Biochemist: The target is a SAV-6107-like HEPN domain-containing protein from Burkholderiales.

Target sequence: MLRSFQRLASEPDAPVKQQATNAKDAVAWLQSAQVKLTDARQTAVSSGTRMDAAWDAVLMACLAVAAAQGWRITSDKGHHAAALEGAAQAVSLSVMAFDELDTLRDWRNRKYRAGFQVDSDELAEALELVESFLKTVANWFAEHHAKLLTRGLQP

Starting minibinder: FLKSALKVLLEELKDGEFDNPEEIYSTFSFLISLYIGIYIGSSSKNPEKRQKEKDEFKKRYYPFFLKIKEAAENGGSKEDLEKLIKEFLKDL

The two are predicted to dock like this:
Amino acid sequence: MLRSFQRLASEPDAPVKQQATNAKDAVAWLQSAQVKLTDARQTAVSSGTRMDAAWDAVLMACLAVAAAQGWRITSDKGHHAAALEGAAQAVSLSVMAFDELDTLRDWRNRKYRAGFQVDSDELAEALELVESFLKTVANWFAEHHAKLLTRGLQP
Amino acid sequence: FLKSALKVLLEELKDGEFDNPEEIYSTFSFLISLYIGIYIGSSSKNPEKRQKEKDEFKKRYYPFFLKIKEAAENGGSKEDLEKLIKEFLKDL
């Protein structure tokens, strides 16, 4: 069962801190996530760089969800995993969809081993997961936080 | 996504939530960029087809984007932008 940001923040030394709901941060993270998805689609760069961008898009979308719910993710240990779990719970992802995205999170450790290469099918699957997740997050904003989308660029 | 987000934008325009036309255009432009970046062509596994769909969307709606941008940059009123965004929404 996926834990909420509230539940994650209750853990000792949690990388999740309460803050006021922040429309500017939410919009900025969504913009960054969209840019990273565009980068992940660039065939002129290495597949490893594209996979890095794919994960960044997921992470930044999670940070947008956190900002919308009044949370910020610190740089403390486990912060990527906490961001993903809390955001997945917030947007009602299935455990299966969460596990697939978490596999992408773990991919980074594998890339530092000698002989590691990104399979083209693996990259294509990652891009499908990332596109589906970003649509889920964008739909969640339009459904539950449309005013953050329309007000987040205001001074 | 896009239609519902633009309807909320128009409701907030009516409610007086924006101070000036540049804020309205910035928000409109952001919603368009999210839609193009995340939704257009997302069901296609062919990169060339995805890009073609994005280019076709931009080309089809460029006249609307230009009018809205020019109104925002050239002292158009909030009512001018509201009218133009409504015209875009109708054609969408």
């Amino acid at each position: 069962m996926l834990r909420s940001f509230q539940r994650l923040a209750s853990e000792p030394d949690a990388p999740v801190k309460q803050q006021a709901t922040n429309a500017k941060d939410a919009v900025a993270w969504l913009q960054s996530a969209q840019v990273k998805l565009t980068d992940a689609r660039q065939t002129a760069v290495s597949s490893g760089t594209r996979m890095d961008a794919a994960w960044d898009a997921v992470l930044m979308a999670c940070l947008a969800v956190a900002a919308a719910q009044g949370w910020r993710i610190t740089s403390d240990k486990g912060h990527h995993a906490a961001a993903l779990e809390g955001a997945a719970q917030a947007v009602s992802l299935s455990v299966m969809a969460f596990d697939e995205l978490d596999t992408l999170r773990d991919w980074r450790n594998r890339k530092y081993r000698a002989g590691f290469q990104v399979d083209s099918d693996e990259l294509a699957e990652a891009l499908e997961l990332v596109e589906s997740f970003l649509k889920t997050v964008a739909n969640w904003f339009a459904e539950h936080h449309a005013k953050l989308l329309t007000r987040g660029l205001q001074p | 996504f896009l239609k519902s987000a633009l309807k909320v934008l128009l409701e907030e325009l009516k409610d007086g939530e924006f101070d000036n036309p540049e804020e309205i255009y910035s928000t409109f432009s952001f919603l368009i960029s999210l839609y193009i970046g995340i939704y257009i062509g997302s069901s296609s596994k062919n990169p060339e087809k995805r890009q073609k769909e994005k280019d076709e969307f931009k080309k089809r709606y460029y006249p609307f984007f230009l009018k809205i941008k020019e109104a925002a940059e050239n002292g158009g009123s909030k009512e001018d932008l509201e009218k133009l965004i409504k015209e875009f929404l109708k054609d969408l």

Structural biologist: However plausible, the structures and binding effects here are all predicted, not measured.

Biochemist: How does a binder mutant combining V8L, E12K and S42D fare?

Structural biologist: It comes out far behind the starting design in the prediction. Originally, Val8 touches target Ala146, Glu12 engages target Thr150 and Arg151, and Ser42 hydrogen-bonds to target Lys135. The mutant cannot be placed reliably. Its Lys12 may repel Arg151, but no single replacement can be blamed. The start remains the incumbent, our best design so far.

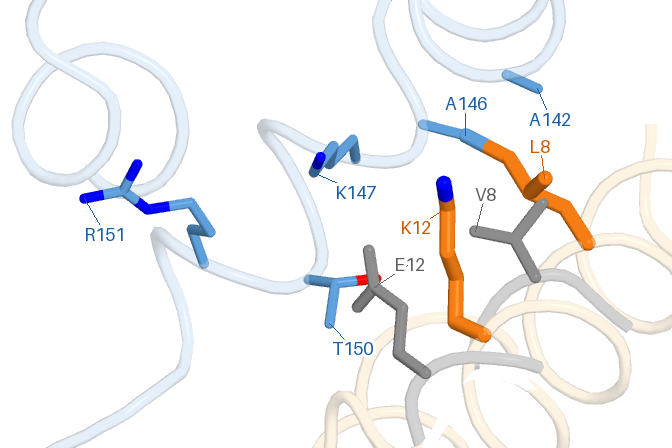
E12K and V8L near target Ala146, Thr150 and Arg151, with old side chains gray, new ones orange and target residues blue. Dashes in these pictures mark polar contacts in a single prediction; the text follows the consensus of the predictions, so the two can differ.

Biochemist: What about E12A alone, in the first helix?

Structural biologist: That also falls far behind. Alanine gives up the hydrogen bond to target Thr150 and the salt bridge to Arg151, making no lasting contact instead. Other contacts rearrange, but the acidic side chain appears to be an important anchor.

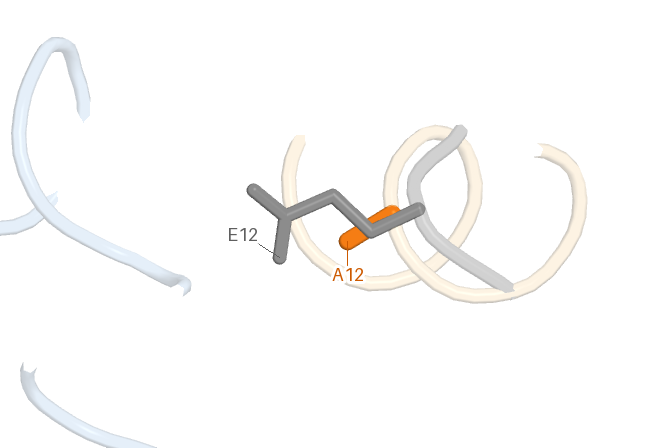
E12A, with the old binder laid onto the new pose.

Biochemist: And F1A, F30I and L34Y together?

Structural biologist: The prediction puts them far behind. In the incumbent, Phe1 lies against target Ala138, Ala142 and Leu149, while the second helix sets Phe30 against target Val27, Gln31, Leu149 and Leu153, and Leu34 against target Leu30. Disturbing this largely nonpolar fit could be costly, but there is no trustworthy pose to show how.

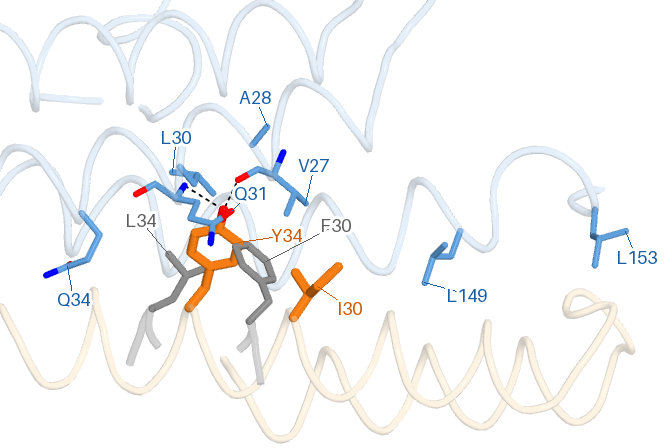
L34Y and F30I near target Val27, Leu30, Gln31 and Leu153.

Biochemist: What does A5M do in the first helix?

Structural biologist: It comes out ahead in the prediction. Alanine only grazes target Thr150, whereas methionine reaches Ala142, Ala146 and Leu149, probably filling a hydrophobic gap. Elsewhere, binder Ser33 gains hydrogen bonds to target Gln34, and binder Leu31 eases off Leu149. A5M is carried forward in the new incumbent.

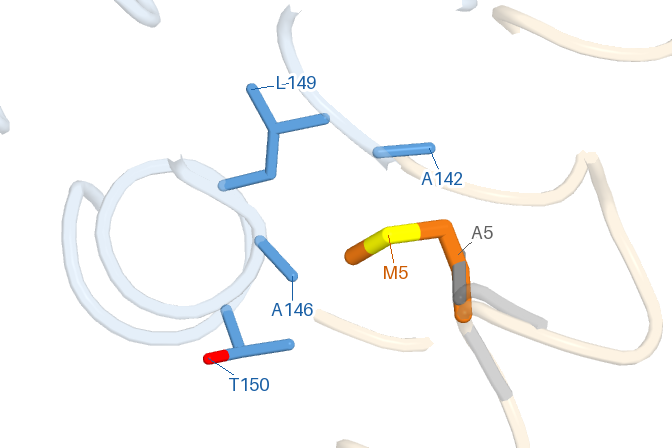
A5M beside target Ala142, Ala146, Leu149 and Thr150.

Biochemist: And L31M, in the second helix?

Structural biologist: This mutant ends up behind. Leucine brushes target Leu149, while methionine rests on Thr150, and binder Ser33 loses its backbone hydrogen bond to target Gln34. These small shifts don't clearly explain the setback.

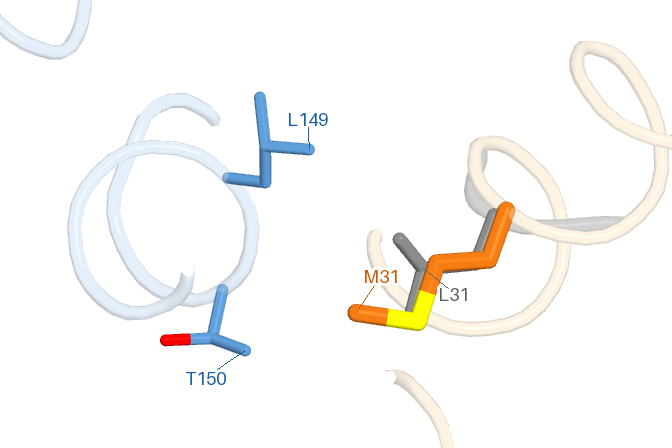
L31M with target Leu149 and Thr150.

Biochemist: Further along that helix, how does G37H compare?

Structural biologist: It comes out about level, so Gly37 stays. Histidine keeps the backbone hydrogen bond to target Arg41 and adds contact with Gln34, though binder Ser33 again loses its backbone bond. There seems to be room for a side chain, but little reward.

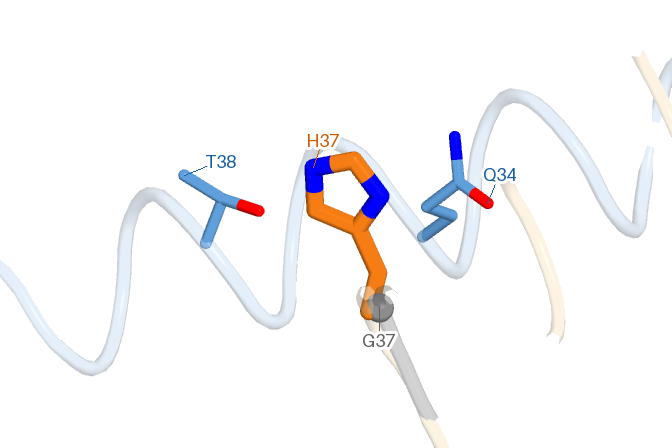
G37H near target Gln34 and Thr38.

Biochemist: What happens with F30V?

Structural biologist: Valine lands behind in the prediction. It still touches target Gln31 and Leu153 but misses Val27 and Leu149, and binder Ser33 lets go of target Gln34. Although its neighbours gain some packing, valine is probably too short for this patch.

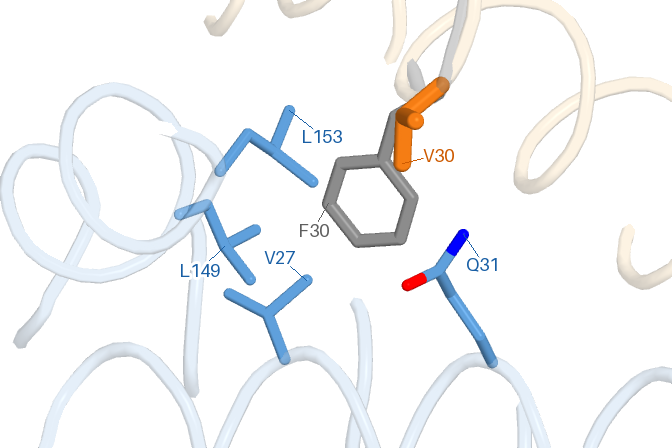
F30V among target Val27, Gln31, Leu149 and Leu153.

Biochemist: And T27F, one helical turn earlier?

Structural biologist: It comes out behind too. Threonine sits against target Thr150 and hydrogen-bonds to its backbone. Phenylalanine touches Leu149, Thr150 and Leu153 but cannot make that bond, and binder Phe1 and Met5 both lose contact with Leu149. The ring seems to gain its place at their expense.

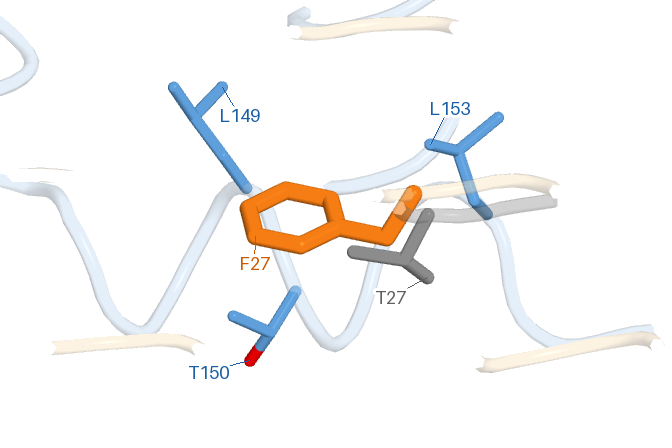
T27F beside target Leu149, Thr150 and Leu153.

Biochemist: At the binder's amino terminus, what does F1W give?

Structural biologist: Roughly a tie, and Phe1 is retained. Tryptophan covers the same target residues, Ala138, Ala142 and Leu149, adding a hydrogen bond to the Ala138 backbone. Either aromatic ring apparently supplies the packing that matters.

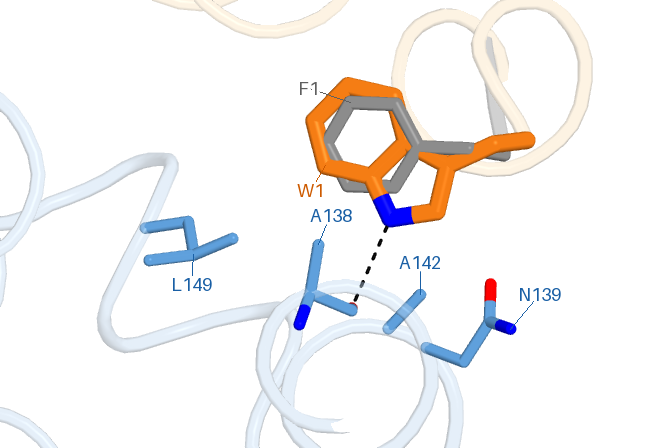
F1W with target Ala138, Ala142 and Leu149.

Biochemist: How about Y39H, in the second helix?

Structural biologist: The prediction places it behind. Tyrosine lies across target Lys135, Ala138 and Asn139. Histidine keeps the Lys135 contact and a hydrogen bond to Asn139, but loses the other packing and the bond to Asn139's backbone. The smaller, more polar ring probably covers this surface less well.

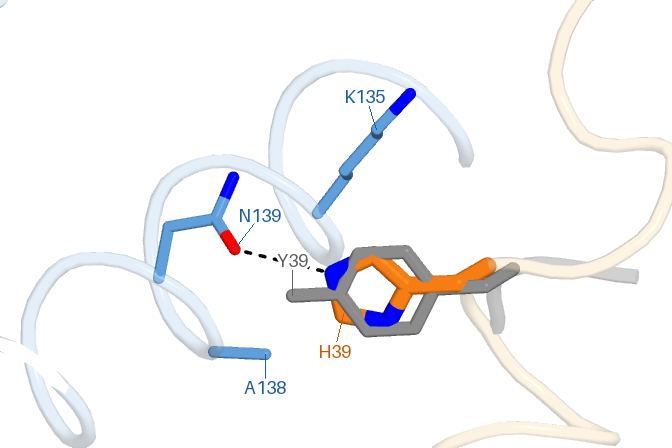
Y39H near target Lys135, Ala138 and Asn139.

Biochemist: Back in the first helix, what about V8T?

Structural biologist: It finishes about even and is not adopted. Threonine resembles valine in shape and leans on target Ala146 just as valine does, so a hydroxyl seems tolerated here.

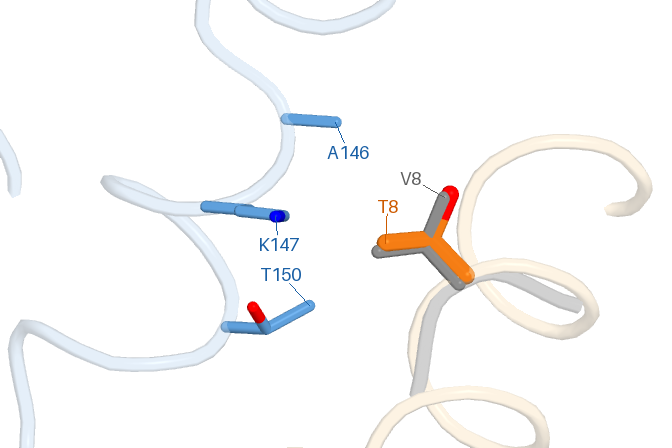
V8T beside target Ala146, Lys147 and Thr150.

Biochemist: Where does M5Y come out?

Structural biologist: Far behind the incumbent. Tyrosine keeps methionine's partners, adds target Phe141 and Thr150, and hydrogen-bonds to the backbones of Phe141 and Ala142. However, binder Phe1 loses its hold on Ala142 and Leu149. I suspect the rigid ring crowds a space that flexible methionine can share.

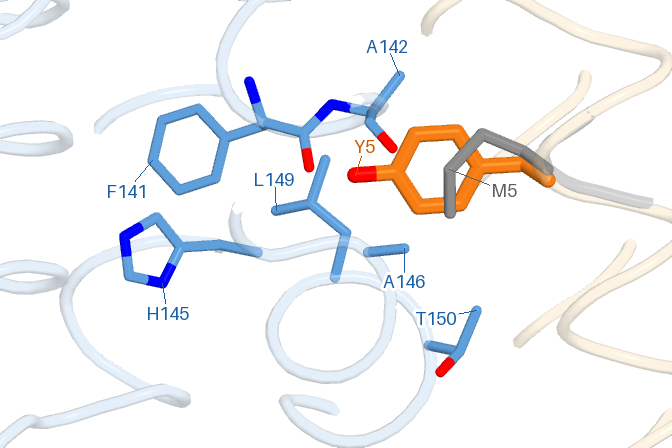
M5Y among target Phe141, Ala142, Ala146 and Leu149.

Biochemist: And K45R, in the loop after the second helix?

Structural biologist: The two are about level in the prediction, so Lys45 remains. Both side chains form a salt bridge with target Glu128, suggesting that either positive charge serves.

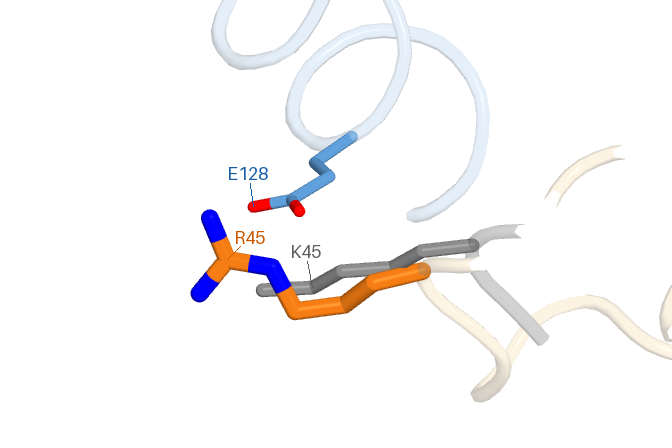
K45R with target Glu128.

Biochemist: What comes of combining S4K, F30L and Y39F?

Structural biologist: That mutant comes out ahead in the prediction. In the first helix, Ser4 hardly reaches target Ala142, whereas Lys4 rests on it and forms a salt bridge with Glu143. Binder Leu30 keeps target Val27, Gln31 and Leu153, giving up Leu149. Binder Phe39 preserves tyrosine's packing without its hydrogen bonds, and Ser33's bonds to target Gln34 also disappear. The new charge pair may help, but the replacements' effects cannot be separated. All three join A5M in the incumbent.

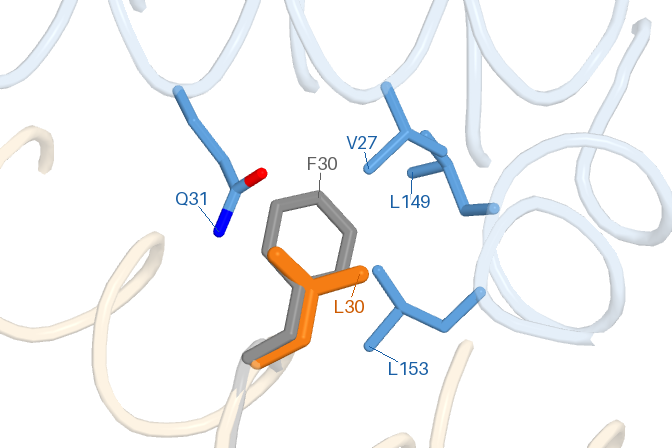
F30L among target Val27, Gln31, Leu149 and Leu153.

Biochemist: How does D19N fare, in the loop after the first helix?

Structural biologist: It runs about even, and Asp19 stays. Neither residue makes a persistent contact with the target, which probably explains why removing the charge matters little.

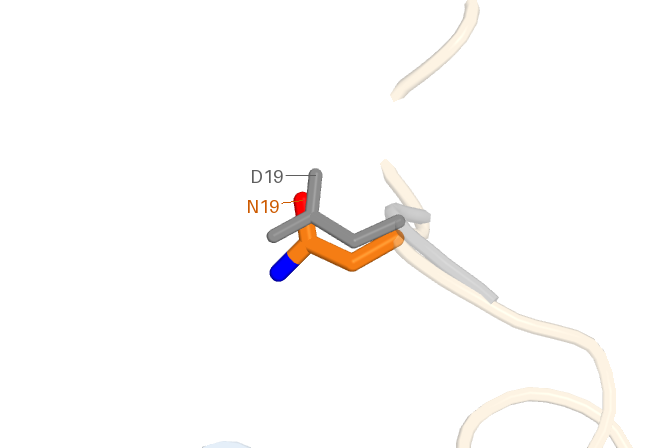
D19N on the binder, with no target residue close enough to draw.

Biochemist: What about F18Q, S42A and D80E together?

Structural biologist: They come out about level, and none is kept. Binder loop residue 18 trades packing against target Gln154 for a hydrogen bond to Thr150's backbone. Ala42, also in a loop, loses serine's bond to target Lys135 and only skims the surface. Position 80, in the fourth helix, has no stable target contact either way. Small gains and losses could be cancelling.

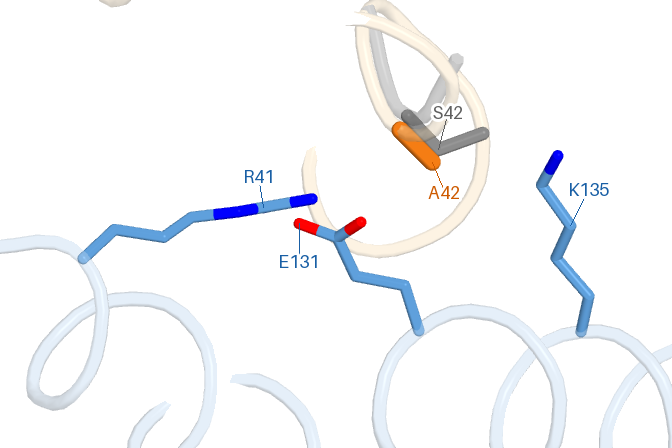
S42A near target Arg41, Glu131 and Lys135.

Biochemist: And F18Q by itself?

Structural biologist: Again the prediction is essentially a draw, leaving Phe18 in place. Glutamine replaces the ring's packing with hydrogen bonds to target Gln154 and the Thr150 backbone, apparently an even exchange. That suggests it masks no large effect of S42A and D80E combined.

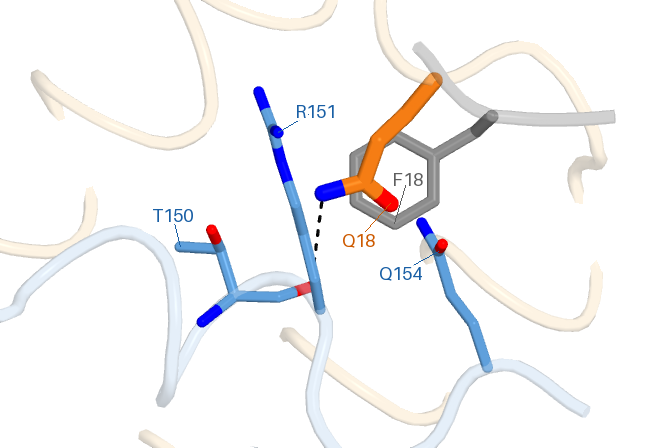
F18Q beside target Thr150, Arg151 and Gln154.

Biochemist: Which design is best overall?

Structural biologist: The one carrying S4K, A5M, F30L and Y39F. It comes out far ahead of the start in the prediction, with a confidently modelled interface.

Final sequence: FLKKMLKVLLEELKDGEFDNPEEIYSTFSLLISLYIGIFIGSSSKNPEKRQKEKDEFKKRYYPFFLKIKEAAENGGSKEDLEKLIKEFLKDL

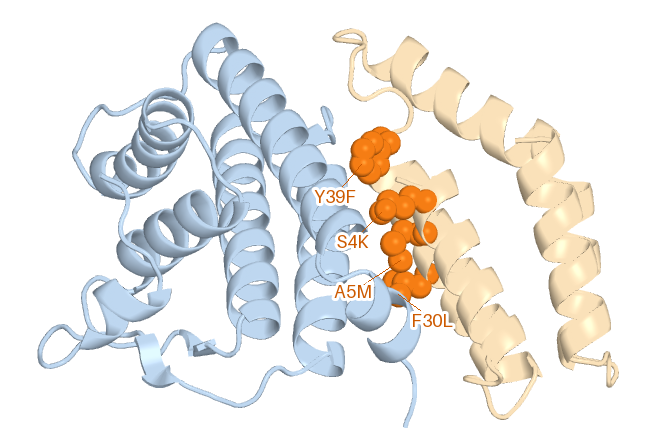
The final complex, with the target pale blue, the binder pale orange and side chains that differ from the start as orange spheres.

Biochemist: So what does this target want from a binder?

Structural biologist: The predictions favor nonpolar cover over target Ala138, Ala142, Ala146 and Leu149, shared between an aromatic ring at binder position 1 and methionine at 5. They also favor glutamate at 12 facing target Arg151, and threonine at 27 bonding to the target backbone at Thr150. Binder position 30 seems to need a hydrophobic side chain that reaches target Val27, as leucine and phenylalanine do, and 39 a phenylalanine or tyrosine across target Lys135, Ala138 and Asn139. Lysine at 4, opposite target Glu143, is promising, though never tested alone.

Binder positions 8, 18, 19, 37 and 45 tolerate the single replacements tried. The predictions argue against removing the acid at 12, shrinking 30 to valine or 39 to histidine, and putting methionine at 31. They also disfavor bulky rings at 5 and 27, where added contacts come with the loss of a neighbour's packing.